Editing a minibinder against a nucleotidyltransferase domain

The target was a nucleotidyltransferase domain-containing protein from the Terrabacteria group, possibly a single domain of a longer chain. Its binding site spanned helices, strands and loops.

Target sequence: MSATDDILDEVVRRIADQVHPRRVILFGSAARGQQHRDSDFDLLVVMPDGTHRRRTAQYLYAHLGSDRPPVDLVVATETDIELHGDTPGYIYRAALREGKELHAA

Starting sequence of the 82-residue binder: MTREEVIEYLRRRFAGDPALLERLIHFVQTMIGDDDDDDPEARRYARAMLEVFEAIPSERLDRMSRRELFDAVEDRFEREYG

On the target, the site included a basic helical stretch at R53, R54 and R55, followed by A57, Q58 and Y61. Strands contributed D42, D72 and V74, and another patch ran from G89 to Y92. The binder approached with helices 2, 3 and 5 and an acidic loop after helix 2.

All structures were modelled, and all effects on binding were predicted by scoring them, not measured. Each trial was built on and compared with the best design so far, called the working design.

Trial 1 made the edit Y45W in binder helix 3, where tyrosine rested against target R54. The score was essentially unchanged, and the edit was set aside. Tryptophan also lay against R54, as aromatic rings often do with arginine. Binder M31 and D36 gained polar contacts with that arginine while binder E41 and E74 lost salt bridges to it, so the changes may have cancelled.

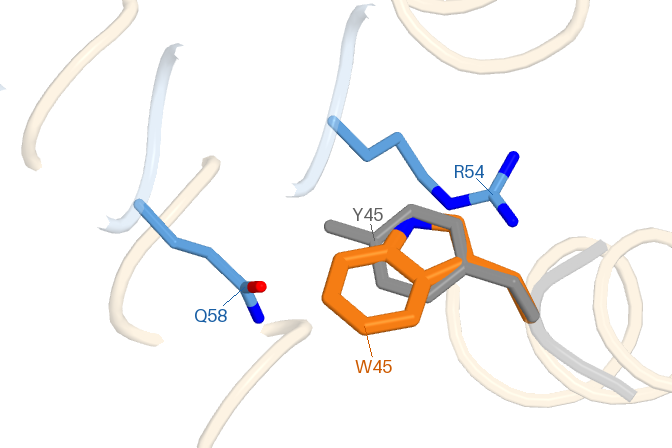
Y45W near target R54 and Q58, with the old side chain gray, the new one orange and target residues blue. These views use one predicted model apiece and draw its polar contacts as dashes; the text goes by what most predictions agree on, which may be fewer bonds.

Trial 2 combined Q29I/E41P. Binder Q29, in helix 2, touched target Y90, and binder E41, in helix 3, formed salt bridges with target R54 and R55. The pair was computed to be unfavorable and was dropped. Isoleucine still met Y90, but proline found no lasting partner. Losing the acid is a plausible cause, and proline can disturb a helix, though neither edit was tested alone.

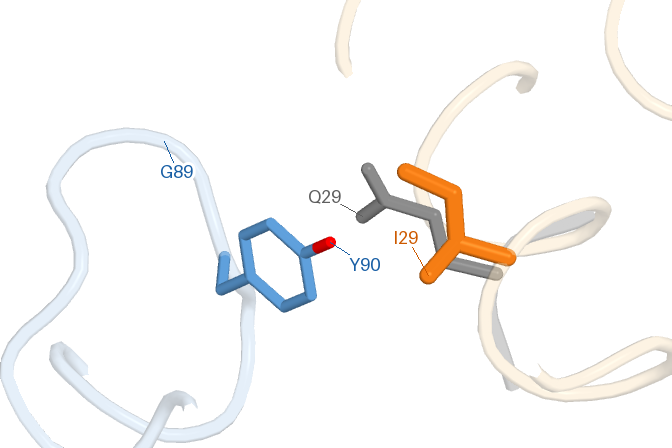
Q29I beside target G89 and Y90.

In trial 3, F70R replaced a helix 5 ring that sat against target A57, Q58 and Y61. The variant was inferior by the score, so phenylalanine stayed. Arginine hydrogen-bonded to Y61 and formed a salt bridge with target D72, but left A57 and Q58. The new polar bonds may not have repaid the cost of placing a charge on this partly nonpolar surface.

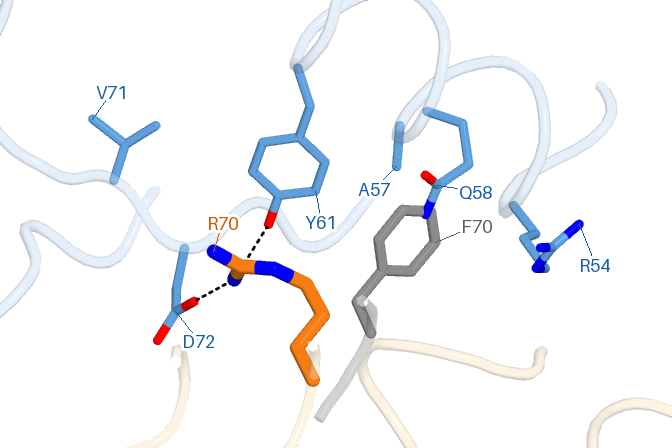
F70R with target A57, Q58, Y61 and D72.

Trial 4 tried Q29R, at the binder glutamine next to target Y90. It was predicted to stabilize the complex and entered the working design. Arginine kept the contact with Y90 and added a hydrogen bond to the backbone of target G89, which binder H26 now also leaned against. Its length probably let it lie along the ring while reaching the loop's backbone.

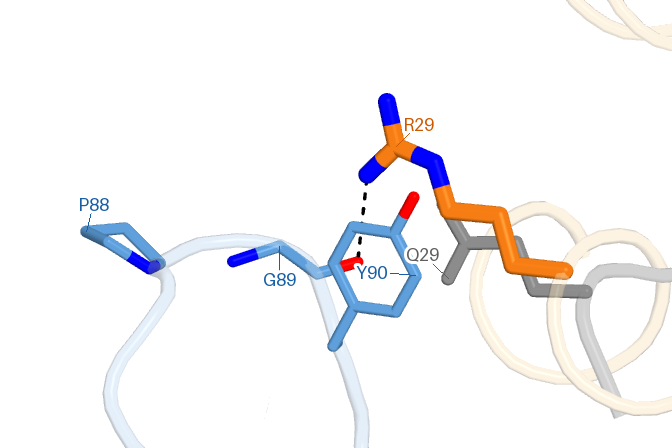
Q29R beside target P88, G89 and Y90.

Trial 5 made D36E in the acidic loop. The aspartate had formed a salt bridge with target R53 at the start, but only grazed it in the working design. This variant was far superior by the score, and the edit was carried forward. Glutamate formed salt bridges with both target R53 and R54. Binder M31 gained a backbone hydrogen bond to R54, while binder E74 lost its salt bridge there. With the charge unchanged, the likely explanation is reach: an extra methylene brought the acid to both arginines.

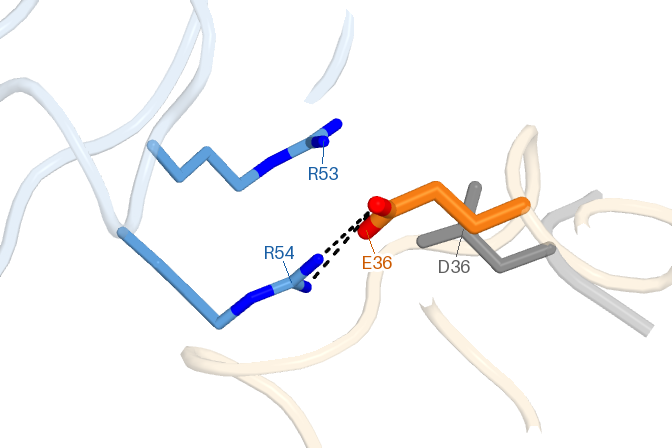
D36E with target R53 and R54.

Trial 6 paired T30V/F70S. Binder T30, in helix 2, touched target V74 and Y92, while binder F70 covered target A57, Q58 and Y61. Together they made little difference to the score, and neither was kept. Valine held only V74, and serine hydrogen-bonded to Q58. That bond may have offset the lost packing, or one edit may have masked the other.

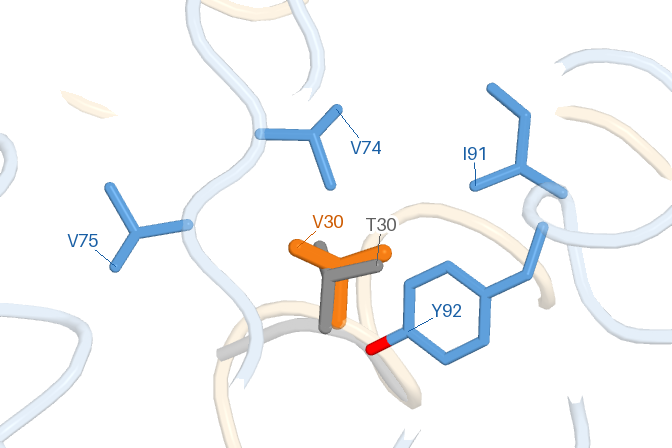
T30V among target V74, V75, I91 and Y92.

G33A, in trial 7, added a methyl group to a binder loop residue that just brushed target R53. It was predicted to destabilize the complex and was discarded. Alanine pressed against R53, but binder M31 lost its contacts with target R54, and binder E36 lost its salt bridge there. Glycine may allow a backbone shape, or a close approach, that positions these neighbors.

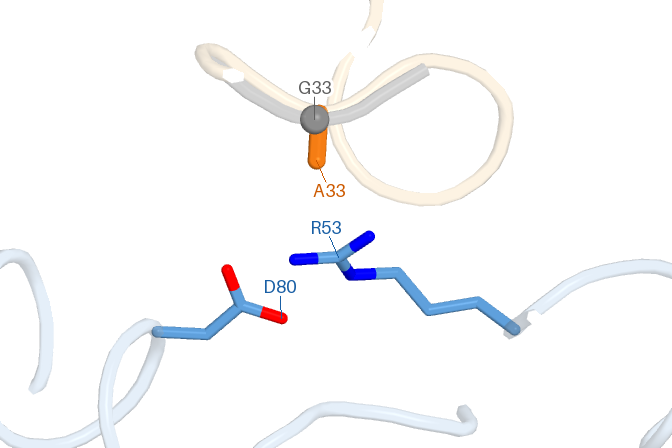
G33A near target R53 and D80.

Trial 8 tested E36A, at the binder glutamate bridging target R53 and R54. The edit was computed to be strongly unfavorable and was not adopted. Alanine made no consistent contact, and the binder also lost the salt bridge from D35 to R53 and the backbone bond from M31 to R54. Binder E74 regained its bridge to R54, evidently without compensating. The glutamate seemed to help hold the surrounding loop in place.

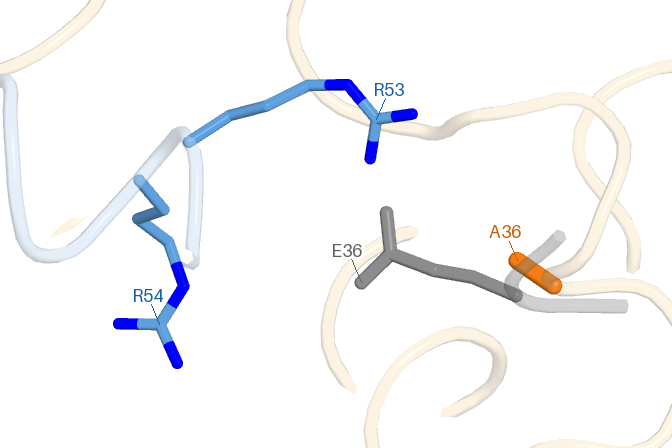
E36A with target R53 and R54.

Trial 9 made R67V in helix 5, where the binder arginine lay against target Y61 and hydrogen-bonded through its backbone to target D72. The result was about level by the score, and arginine remained. Valine preserved both interactions and also nestled against D72, although binder M31 lost its packing with target R54. A backbone bond needs no particular side chain, which may explain why the charge was dispensable.

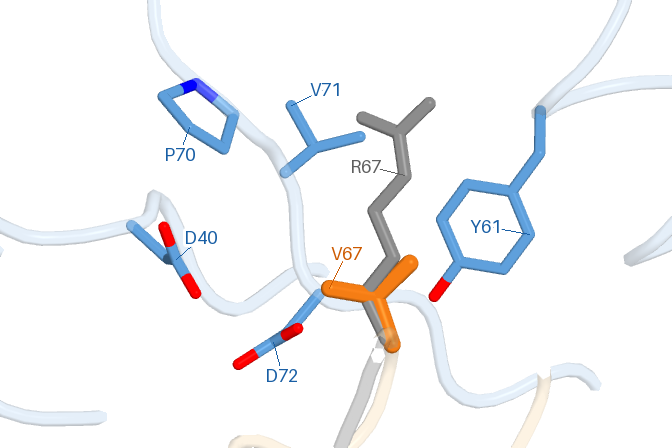
R67V near target Y61, V71 and D72.

Trial 10 joined H26Q/Y45W. Binder H26, in helix 2, touched target G89, Y90 and I91, and binder Y45 rested on target R54. The combination was computed to be favorable, and both edits entered the working design. Glutamine retained Y90 and I91, tryptophan retained R54, and binder E74 gained packing against target Q58. These small shifts do not clearly explain the gain. Y45W had been neutral in trial 1, but on a different background, so H26Q cannot take sole credit.

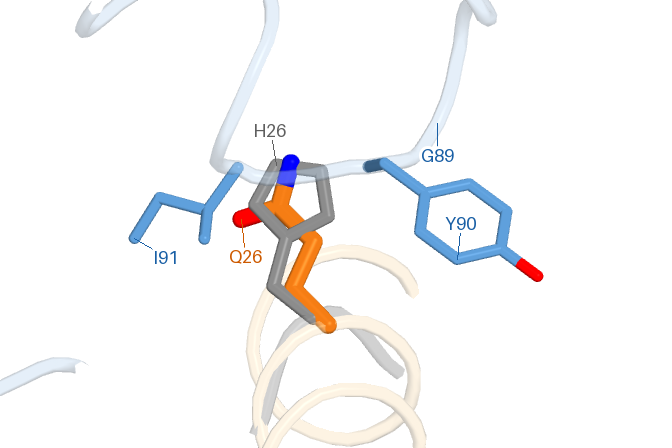
H26Q beside target G89, Y90 and I91.

Trial 11 introduced R67I, again at the binder arginine meeting target Y61 and, through its backbone, D72. Predicted to destabilize the complex, it was left out. Isoleucine kept both interactions, while binder M31 lost its packing with target R54. The neutral valine variant had shown that same loss, so the contacts do not account for the difference.

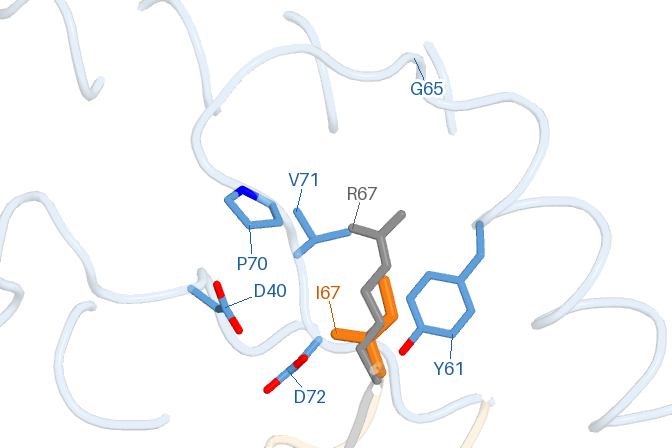
R67I near target Y61, V71 and D72.

Trial 12 changed helix 5 with R67M/E74K. Binder R67 touched target Y61 and D72 as before, and binder E74 lay against target Q58 and hydrogen-bonded to it. The pair was computed to be roughly neutral, and the working design stood. Methionine reproduced the arginine's contacts, lysine stayed against Q58 without the hydrogen bond, and binder F70 gained contact with target R54. That hydrogen bond may have mattered little, unless other changes made up for it.

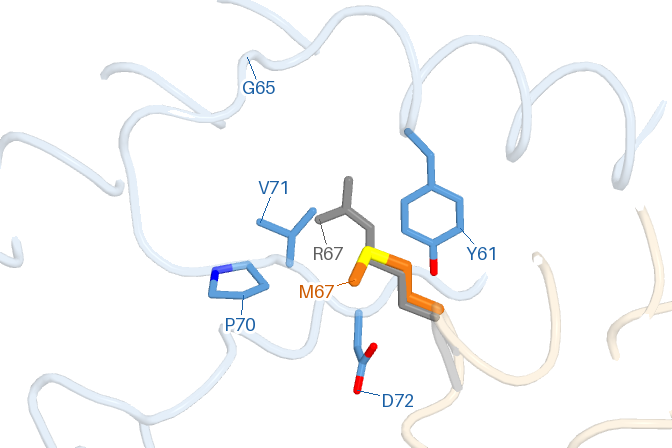
R67M near target Y61, V71 and D72.

In trial 13 the edits were R3L/E41R. Binder R3, in helix 1, only skimmed target Y90, whereas binder E41 hydrogen-bonded to target H52 and formed salt bridges with target R54 and R55. The variant proved inferior by the score and was dropped. Neither new residue held a stable contact. Reversing a charge beside target arginines is the likelier cause, although R3L could have contributed.

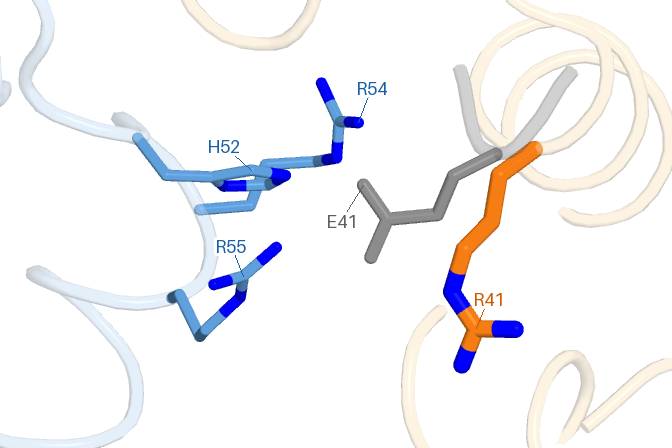
E41R with target H52, R54 and R55.

Trial 14 applied E36P to the binder glutamate paired with target R53 and R54. It was predicted to destabilize the complex greatly, and glutamate was retained. Proline had no steady partner, and binder T30 lost touch with target Y92. Since alanine had fared similarly, the missing acid is a simpler explanation than proline's rigidity.

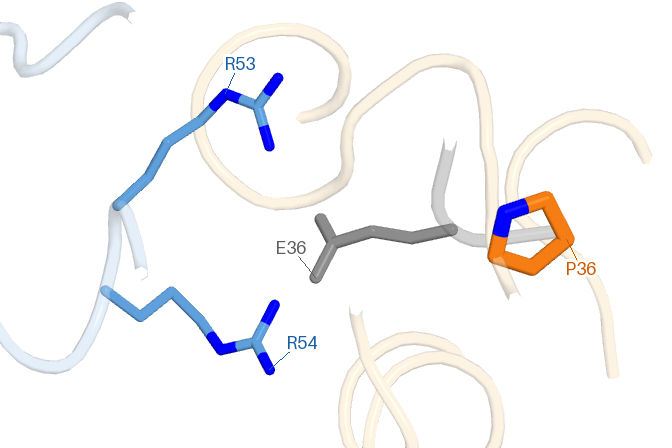
E36P with target R53 and R54.

Trial 15 made T30R, where the binder threonine sat against target V74 and Y92. By the score it was far inferior, and it was not kept. Arginine held those contacts, reached target I91 and hydrogen-bonded to the backbone of target L73. Other polar bonds appeared elsewhere, but binder R66 lost contact with target V74. A long, charged side chain probably crowded this largely nonpolar spot, despite its added contacts.

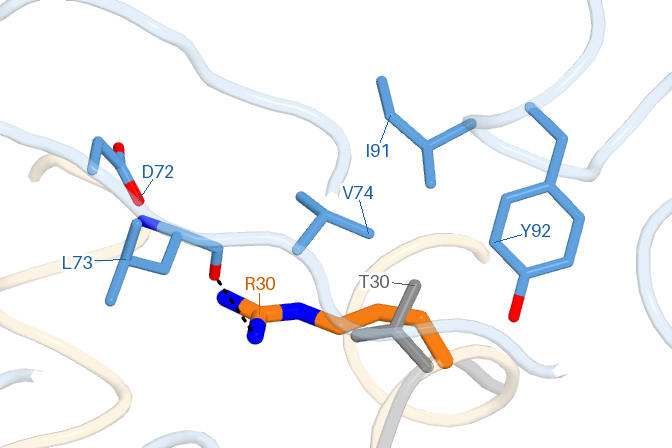
T30R among target L73, V74, I91 and Y92.

Trial 16 tested G33Q, at the binder glycine on the fringe of target R53. The change was computed to be highly unfavorable, so glycine stayed. Glutamine lay against R53 and hydrogen-bonded to its backbone, but binder D35 lost its salt bridge to R53, and binder T30 lost target V74 and Y92. As with alanine, a side chain here seemed to displace its neighbors, and the larger one cost more.

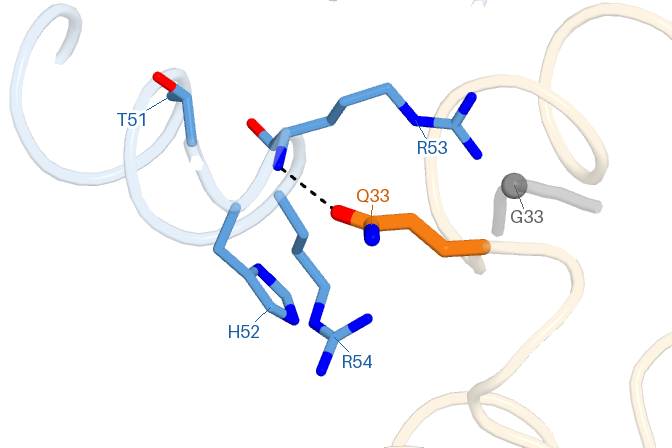
G33Q near target H52, R53 and R54.

F70E, in trial 17, put an acid in place of the binder ring covering target A57, Q58 and Y61. It was predicted to destabilize the complex and was set aside. Glutamate hardly reached A57 and Y61, and binder T30 lost target Y92. Both charges had now fared poorly here, while serine was tolerated alongside T30V, suggesting a preference for an uncharged residue.

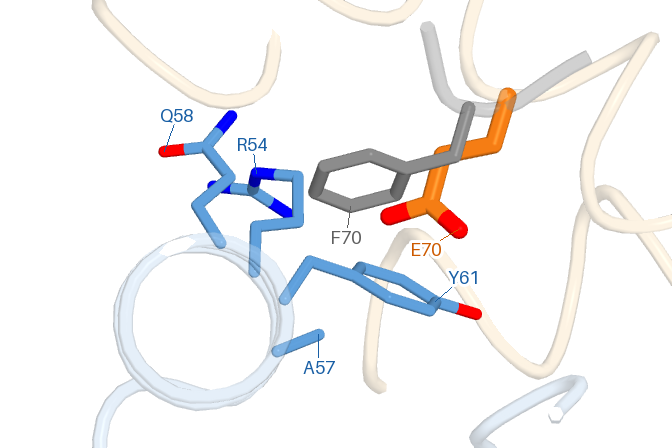
F70E with target A57, Q58 and Y61.

Trial 18 combined Q26L/W45Y. Binder Q26 touched target Y90 and I91, and binder W45 rested on target R54. The pair was far inferior by the score, and neither edit was adopted. Leucine met target G89 and Y90 but not I91, while tyrosine stayed on R54. Binder T30 lost target Y92, and binder E74 lost its packing against target Q58. Helix 2 may have seated less well, but the effects of the edits cannot be separated.

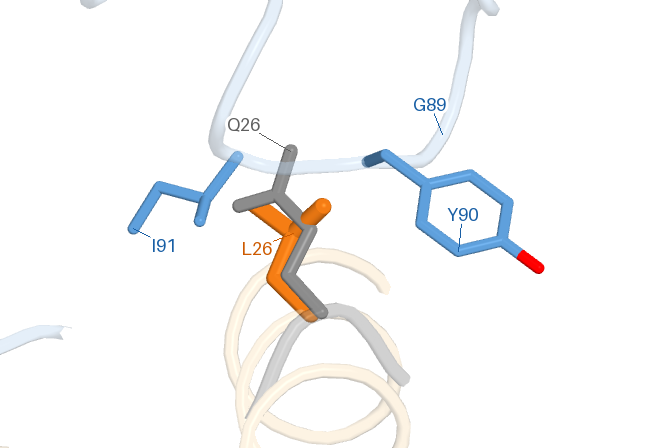
Q26L beside target G89, Y90 and I91.

The best design overall came from trial 10 and carried H26Q/Q29R/D36E/Y45W. It was far superior to the start by the score, and its interface was predicted with confidence.

Final sequence: MTREEVIEYLRRRFAGDPALLERLIQFVRTMIGDDEDDDPEARRWARAMLEVFEAIPSERLDRMSRRELFDAVEDRFEREYG

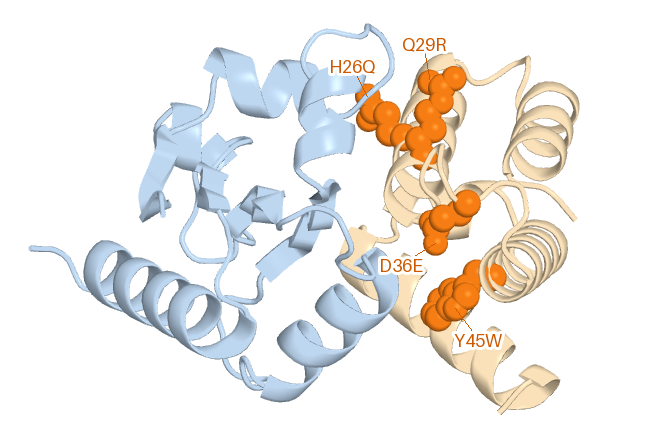
The whole final complex, with the target pale blue, the binder pale orange and side chains that differ from the start as orange spheres.

Against this target, the predictions favored acids facing the arginines R53, R54 and R55. The clearest case was glutamate at binder position 36, which outdid aspartate, alanine and proline. Binder E41 also appeared worth keeping, though it was only changed in paired edits. Binder D34, D35 and R66, which met target H84, R53 and D42 respectively, were never varied.

Along helix 2 of the binder, the predictions favored arginine at 29, reaching target G89 and Y90, and a compact residue at 30, against target V74. Glutamine at 26 and tryptophan at 45 were favored as a pair. In helix 5, phenylalanine at 70 suited target A57, Q58 and Y61, while position 67 kept its backbone bond to target D72 with every side chain tried, though isoleucine was disfavored.

The predictions argued against losing the acid at binder position 36, placing a charge at 70, putting arginine at 30, or replacing glycine 33 with even alanine. Several such edits made new contacts and still scored worse, so a new contact is best weighed against what its neighbors lose.